A protein surface that mixes helices with loops, and hydrophobic side chains with charges, sets a binder two competing tasks: cover the nonpolar area while leaving every polar group a partner or access to water. Here the surface belongs to a helix-turn-helix protein from Sphingobacteriaceae, possibly one domain of it, and the binder is a nanobody. Every structure and binding verdict below comes from computation, with no experiment behind it.

Target sequence: MDRNIELKVKNVVNNIKRVRKYRNYTQQYVAAKLSISQNTYSKIELGITGLTLECLFQIAVVLDVKVDWLLTIERPTGKDMDSHATLHLIM

Starting nanobody: QVQLQESGGGLVQAGGSLRLSCAASGSIPGLNYMTWYRQAPGKQREWVATMSDDGSPQYASSVEGRFTLSRDNAKNTVYLQMNSLKPEDTAVYYCNLEEITGSYWGQGTQVTVSS

Predicted complex (target, then binder):
């Protein structure tokens, strides 16, 4: 997998973790709602296990979060627009 | 419910300064980011600056070095200090708050920079 793609995936799973912690949910709670083991869910948050599109949508439902919020890899920046994928879902 | 109120716009000479405010009220989720956009007549809305939930500001290249974004968490207010203003900065400036379930906009404040 391309190094840049790995970093983008890592950012998405980090956003999942941030929302989970914001909701004060444990990994065990989210895993139970997804009908998977906590160990499997932990690997998803670590970026070790591939995240399917279906699983991403299911996580967004469990966390009650906009999918586009989870997919926002980089916040807007004026510093280096040429080297960043600007995910402005607001446009 | 989040409500945003912009203020601080007005008419200023080129080279001058203005300070815009965006006050958020209501039930404001802690995981959010607040963004200034601007729109000149007949043009598309343009991203200006964003304050993320960790307090790190980011700027469009066209304003970096001239504009400074700050946040007062106790007041749930972001400020956009605009220095060295140019006629091309003339626009309606809009405040946006994005949080994990919703997006909210203010009504905008007019900034006019005369040469």

Numbering is sequential along each chain, with no antibody scheme. Each round makes substitutions in the parent, the best design so far.

## Round 1: CDR1 and CDR2

P29I/Q58L puts aliphatic side chains into two loops. The starting nanobody cannot be placed reliably on the target, so what its residues touch is unknown. The variant is a poorer predicted binder and is dropped. Its placement is also uncertain, leaving no contacts to explain the loss.

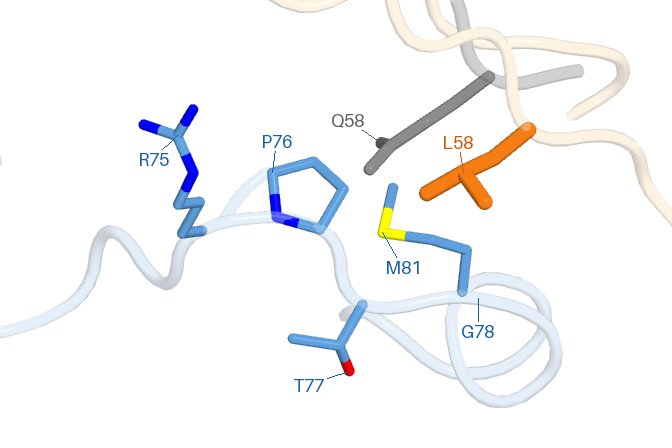
Q58L near target Arg75, Pro76 and Met81, with the old side chain gray, the new one orange and target residues blue. Dashes in these pictures mark polar contacts in a single prediction; the text follows the consensus of the predictions, so the two can differ.

## Round 2: The CDR3 acids

E98G/E99D removes one acidic side chain and shortens the next, neither having known partners. This is expected to reduce affinity, and the parent stays. Glycine may loosen the loop, but there is no dependable pose to check that against.

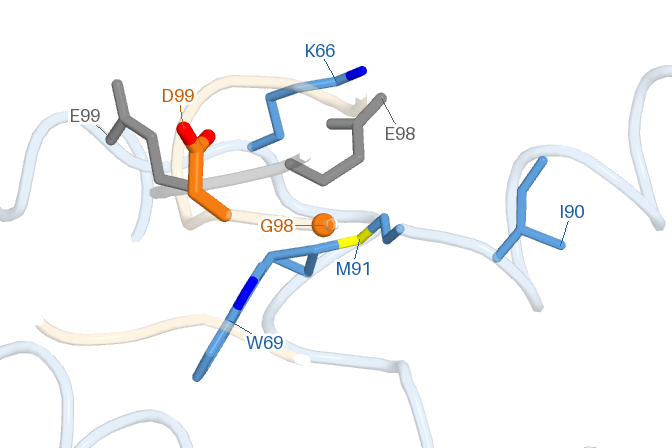
E98G/E99D with target Lys66, Trp69, Ile90 and Met91.

## Round 3: Polarity in CDR1

G30D/L31S adds a charge and trades leucine for a small hydroxyl side chain. The result is a poorer predicted binder, again without a settled pose. Losing hydrophobic surface or glycine's backbone freedom could be responsible.

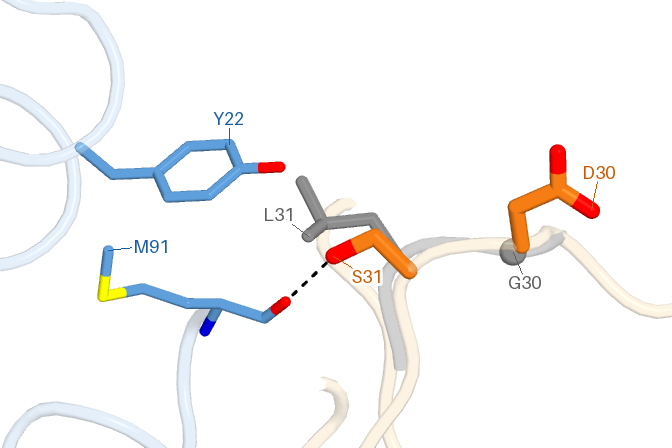
G30D/L31S with target Tyr22 and Met91, the old binder overlaid on the new pose.

## Round 4: A hydroxyl and an acid

T50V/D53H replaces a hydroxyl with a methyl and an acid with an imidazole in CDR2. Affinity is expected to fall, so neither is kept. The pose is too uncertain to show why.

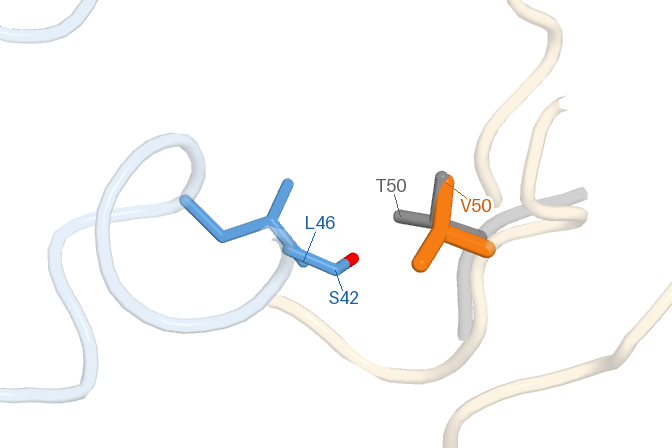
T50V with target Ser42 and Leu46, the old binder overlaid on the new pose.

## Round 5: Phenylalanine and proline

Q58F/I100P gives CDR2 an aromatic ring and restricts the CDR3 backbone. Predicted binding is essentially unchanged, and the parent stays. A tie between designs with unresolved poses says little about what either position tolerates.

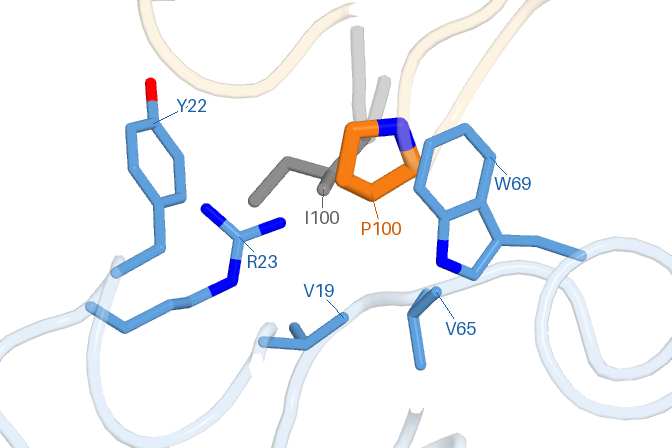
I100P with target Val19, Tyr22, Arg23, Val65 and Trp69.

## Round 6: Size and stiffness in CDR3

I100Y/G102P enlarges one side chain and swaps flexible glycine for proline. This makes a poorer predicted binder. The loop may be distorted, though no trustworthy contacts support that guess.

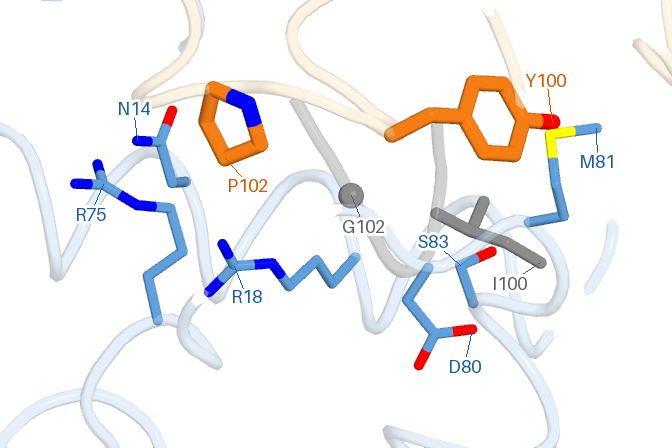
I100Y/G102P near target Arg18, Arg75 and Met81, the old binder overlaid on the new pose.

## Round 7: Histidine and asparagine

G30H/S103N puts larger polar residues into CDR1 and CDR3. The pair is expected to reduce affinity and is discarded. Both variants lacking binder Gly30 lose ground, but each carries another substitution, so the cause remains open.

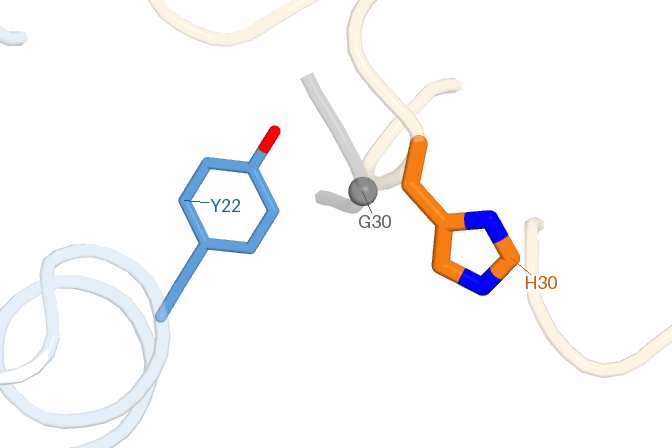
G30H with target Tyr22.

## Round 8: Acid lengths

D53E/E99D lengthens a CDR2 acid and shortens one in CDR3, preserving charge. It is a poorer predicted binder, leaving the starting sequence as parent. With the pose still undetermined, no structural explanation is available.

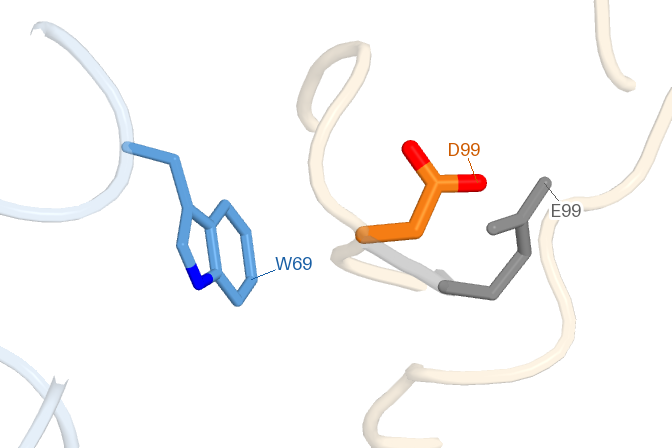
E99D with target Trp69.

## Round 9: Glycine and tyrosine

S56G/N96Y removes a CDR2 side chain and adds an aromatic one in CDR3, at positions with no known partners. The combination is expected to enhance affinity and becomes the parent.

The nanobody can now be placed, yet neither Gly56 nor Tyr96 touches the target consistently. The benefit may be indirect, through loop shape, and cannot be assigned to either substitution.

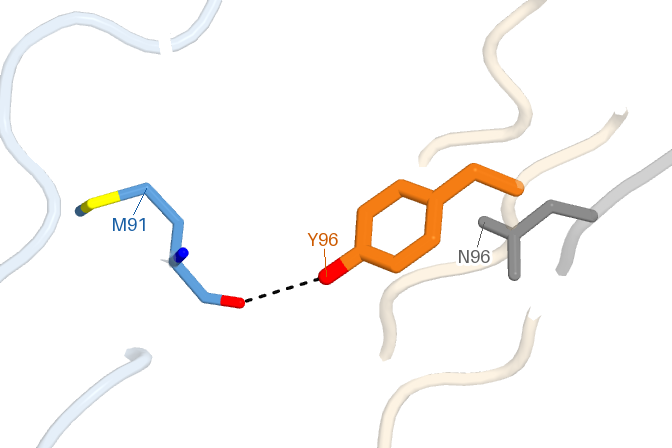
N96Y with target Met91.

## Round 10: Glutamine and leucine

P57Q/I100L comes next. Binder Pro57 has no consistent contact, whereas Ile100 rests against target Tyr22, Val65 and Trp69 and shares a backbone hydrogen bond with Lys66. The variant is a better predicted binder and is carried forward.

Leu100 keeps those contacts and adds target Val19, while Gln57 grazes target Pro76. The pose shifts: binder Tyr33 meets target Pro76, binder Glu98 pairs with target Lys66, and binder Asp54 trades its salt bridge with target Arg18 for a hydrogen bond to the Gly78 backbone. Leucine branches farther from the backbone and may fit this hydrophobic patch better, but removing proline could also let CDR2 adjust.

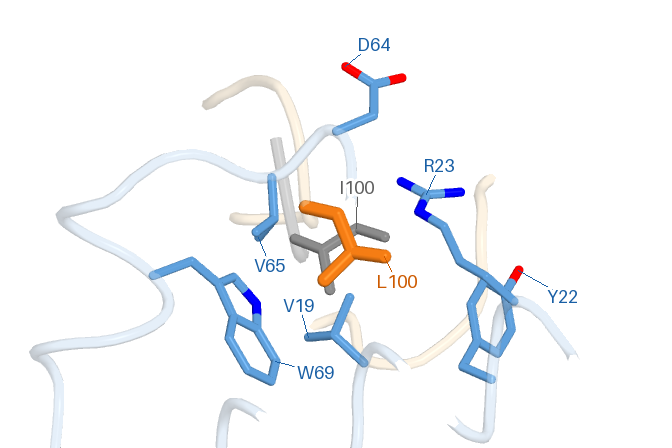
I100L with target Val19, Tyr22, Val65 and Trp69.

## Round 11: Positions 58 and 98

Q58G/E98R removes a side chain and reverses a charge. Binder Gln58 lies against target Pro76, and Glu98 forms salt bridges with target Lys66 and Arg75 while touching Trp69. The result is a far poorer predicted binder and is rejected.

Gly58 only brushes Pro76. Arg98 lies along target Trp69, Thr72 and Glu74, pairing with the last. In the shifted pose, binder Asp53 and Asp54 pair with target Arg18, and binder Ser61 hydrogen-bonds to target Asp80. However, binder Tyr33 loses its packing against target Arg75 and Pro76, and the binder's Leu31 backbone loses its hydrogen bond to Trp69. The new polar contacts apparently do not repay what is lost.

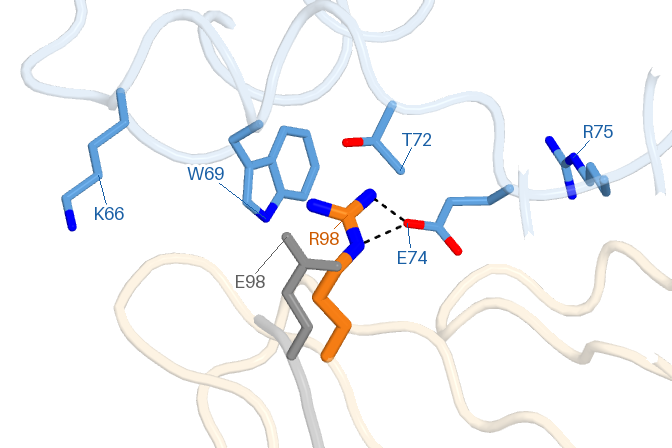
E98R with target Lys66, Trp69, Thr72, Glu74 and Arg75.

## Round 12: Positions 33, 58 and 59

Y33Q/Q58G/Y59K replaces two tyrosines along with Gln58. Binder Tyr33 hydrogen-bonds to target Arg18 and sits against Trp69, Arg75 and Pro76, while binder Tyr59 has no regular partner. The set is expected to reduce affinity sharply, so the parent stays.

Gln33 retains only a hydrogen bond to target Arg75, and Gly58 and Lys59 skim target His84. A slim amide probably cannot replace the ring's broad contact in this arrangement, although the other substitutions may contribute.

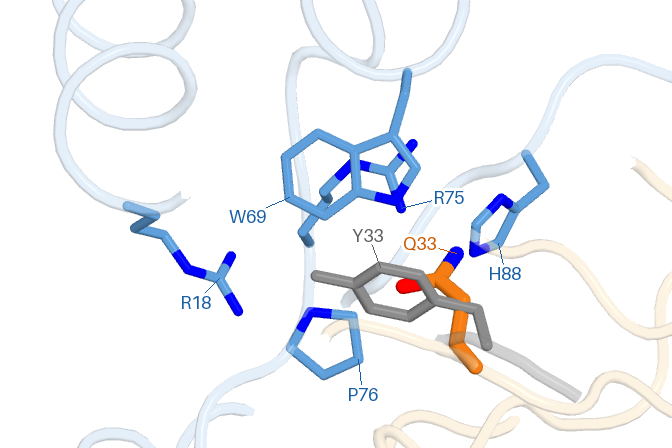
Y33Q with target Arg18, Trp69, Arg75, Pro76 and His88.

## Round 13: Positions 29, 58 and 59

P29S/Q58G/Y59K repeats the CDR2 pair and replaces binder Pro29, which just reaches target Tyr22. This is a poorer predicted binder and is not kept.

Ser29 settles against Tyr22, but Gly58 has little hold on target Pro76, Lys59 finds no steady partner, and binder Leu31 loses its backbone hydrogen bond to target Trp69. The milder loss than in round 12 suggests that Tyr33 matters in this parent, though position 29 also differs.

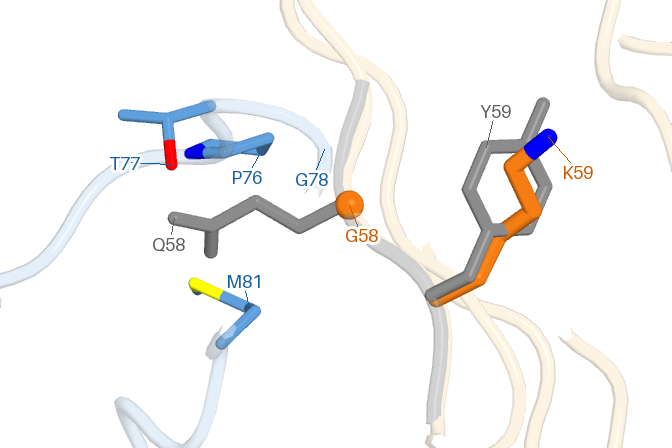
Q58G/Y59K with target Pro76, Thr77, Gly78 and Met81, the old binder overlaid on the new pose.

## Round 14: Positions 33, 58 and 98

Y33Q/Q58G/E98R replaces the ring lying on target Trp69, Arg75 and Pro76, the glutamine beside Pro76, and the acid paired with Lys66 and Arg75. Together they are expected to enhance affinity, and all three enter the parent.

The pose moves, bringing Gln33 and Arg98 against target Ile73. Gln33 hydrogen-bonds to the target Glu74 backbone, Arg98 forms a salt bridge with target Asp68 and a hydrogen bond with Thr72, and Gly58 grazes Pro76. Binder Pro29, Asp53 and Asp54 gain contacts with target Tyr22, Arg18 and Arg75 respectively, while the hydrogen bonds from binder Leu31 and Asp54 to target Trp69 and Gly78 disappear.

Only Y33Q separates this variant from round 11, so it turns a large predicted loss into a gain when Gly58 and Arg98 are present. Plausibly, removing the ring makes room for a pose in which arginine reaches Asp68. Round 12, which retains Glu98, suggests that the glutamine's value depends on its neighbours.

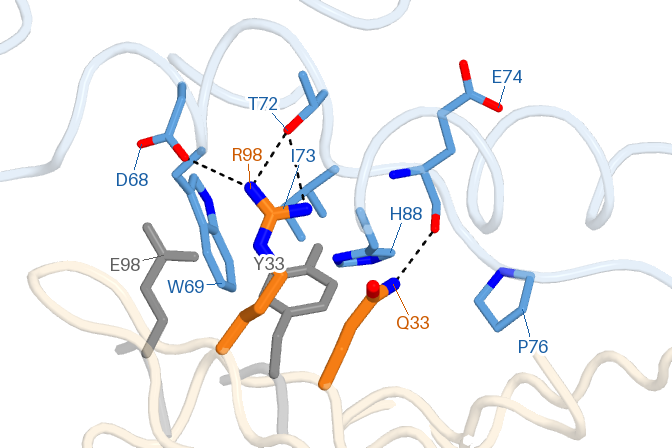
Y33Q/E98R with target Asp68, Thr72, Ile73 and Glu74.

## Round 15: Larger residues in CDR2

S52R/G58L enlarges binder Ser52, which rests on target Pro76, and Gly58, which scarcely reaches it. The variant is a poorer predicted binder, and the parent stands.

Arg52 ends up near the likewise positive target Arg18, and Leu58 makes only glancing contact with target Glu74, Leu87 and His88. As the pose shifts, binder Gln33 loses its bond to the Glu74 backbone. Charge repulsion is a likely contributor, though added bulk may matter too.

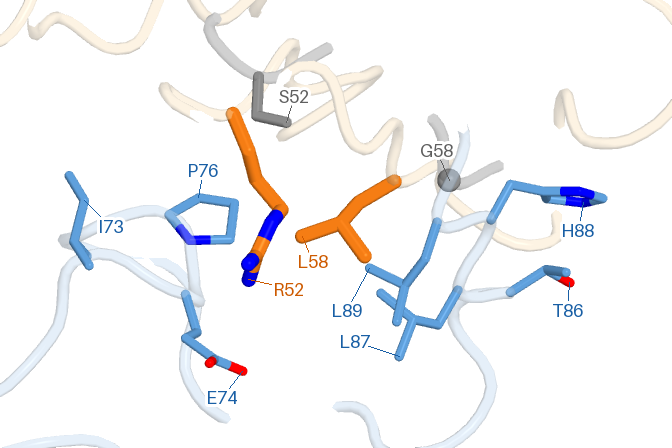
S52R/G58L with target Glu74, Pro76, Leu87 and His88.

## Round 16: Threonine and lysine

P29T/Y59K replaces binder Pro29, now lying against target Tyr22, and Tyr59, which has no stable contact. Affinity is expected to rise, and both are kept.

Thr29 stays against Tyr22, while Lys59 lightly touches target Lys79 and Asp80. These contacts do not clearly explain the gain. A freer CDR1 backbone or weak attraction to Asp80 might help, but Y59K also appears in two rejected variants and is never tested alone.

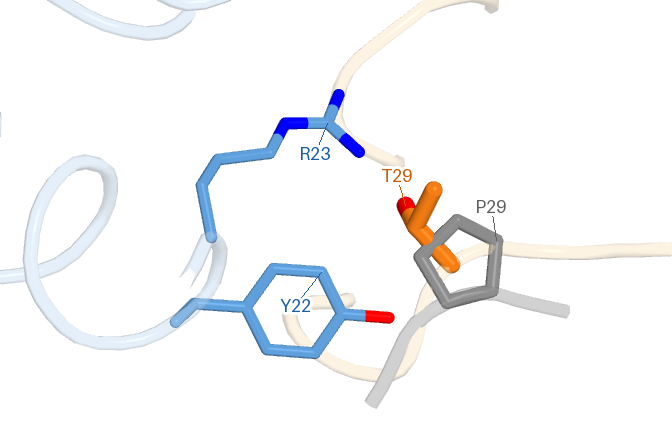
P29T with target Tyr22 and Arg23.

## What this target wants

The round 16 design is the best overall. It carries P29T/Y33Q/S56G/P57Q/Q58G/Y59K/N96Y/E98R/I100L and is a far better predicted binder than the start, with moderate confidence in its modelled interface.

Final sequence: QVQLQESGGGLVQAGGSLRLSCAASGSITGLNQMTWYRQAPGKQREWVATMSDDGGQGKASSVEGRFTLSRDNAKNTVYLQMNSLKPEDTAVYYCYLRELTGSYWGQGTQVTVSS

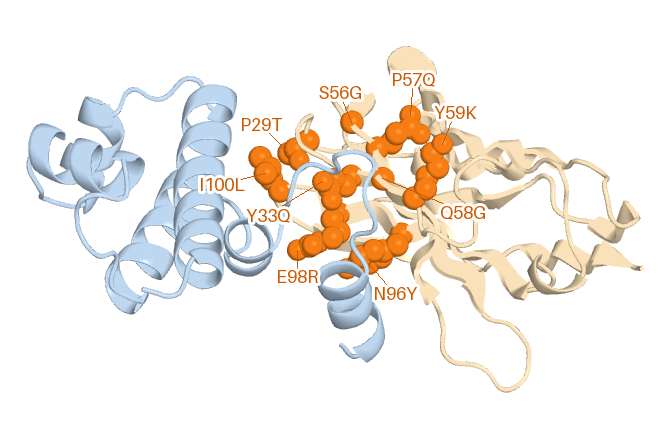
The final complex, with the target pale blue, the binder pale orange and side chains that differ from the start as orange spheres.

The predictions favor aliphatic side chains on the target's hydrophobic patch. Binder Leu31 and Leu100 both cover target Val19, Tyr22 and Trp69, and Leu100 also reaches Val65 and bonds backbone to backbone with Lys66. Small binder residues, Thr29 and Gly30, engage Tyr22 through packing and a backbone hydrogen bond.

Beside that patch, they favor binder Gln33 together with Arg98: an amide for the target Glu74 backbone and a long cation for Asp68 and Thr72. In CDR2, compact Thr50 and Ser52 meet target Pro76, acidic Asp54 pairs with target Arg75, and the Gln57 backbone bonds to that of target Gly78. Binder Tyr96 rests on target His88, and framework Tyr37, Arg45 and Trp47 cover target Met81, Ala85 and Leu89, though those framework positions are untested.

The predictions argue against combining positive charge near target Arg18 with extra CDR2 bulk, and against changing binder position 33 or 98 without the other, at least in the backgrounds tried. They favor judging those two positions as a pair, since new salt bridges alone do not ensure better predicted binding.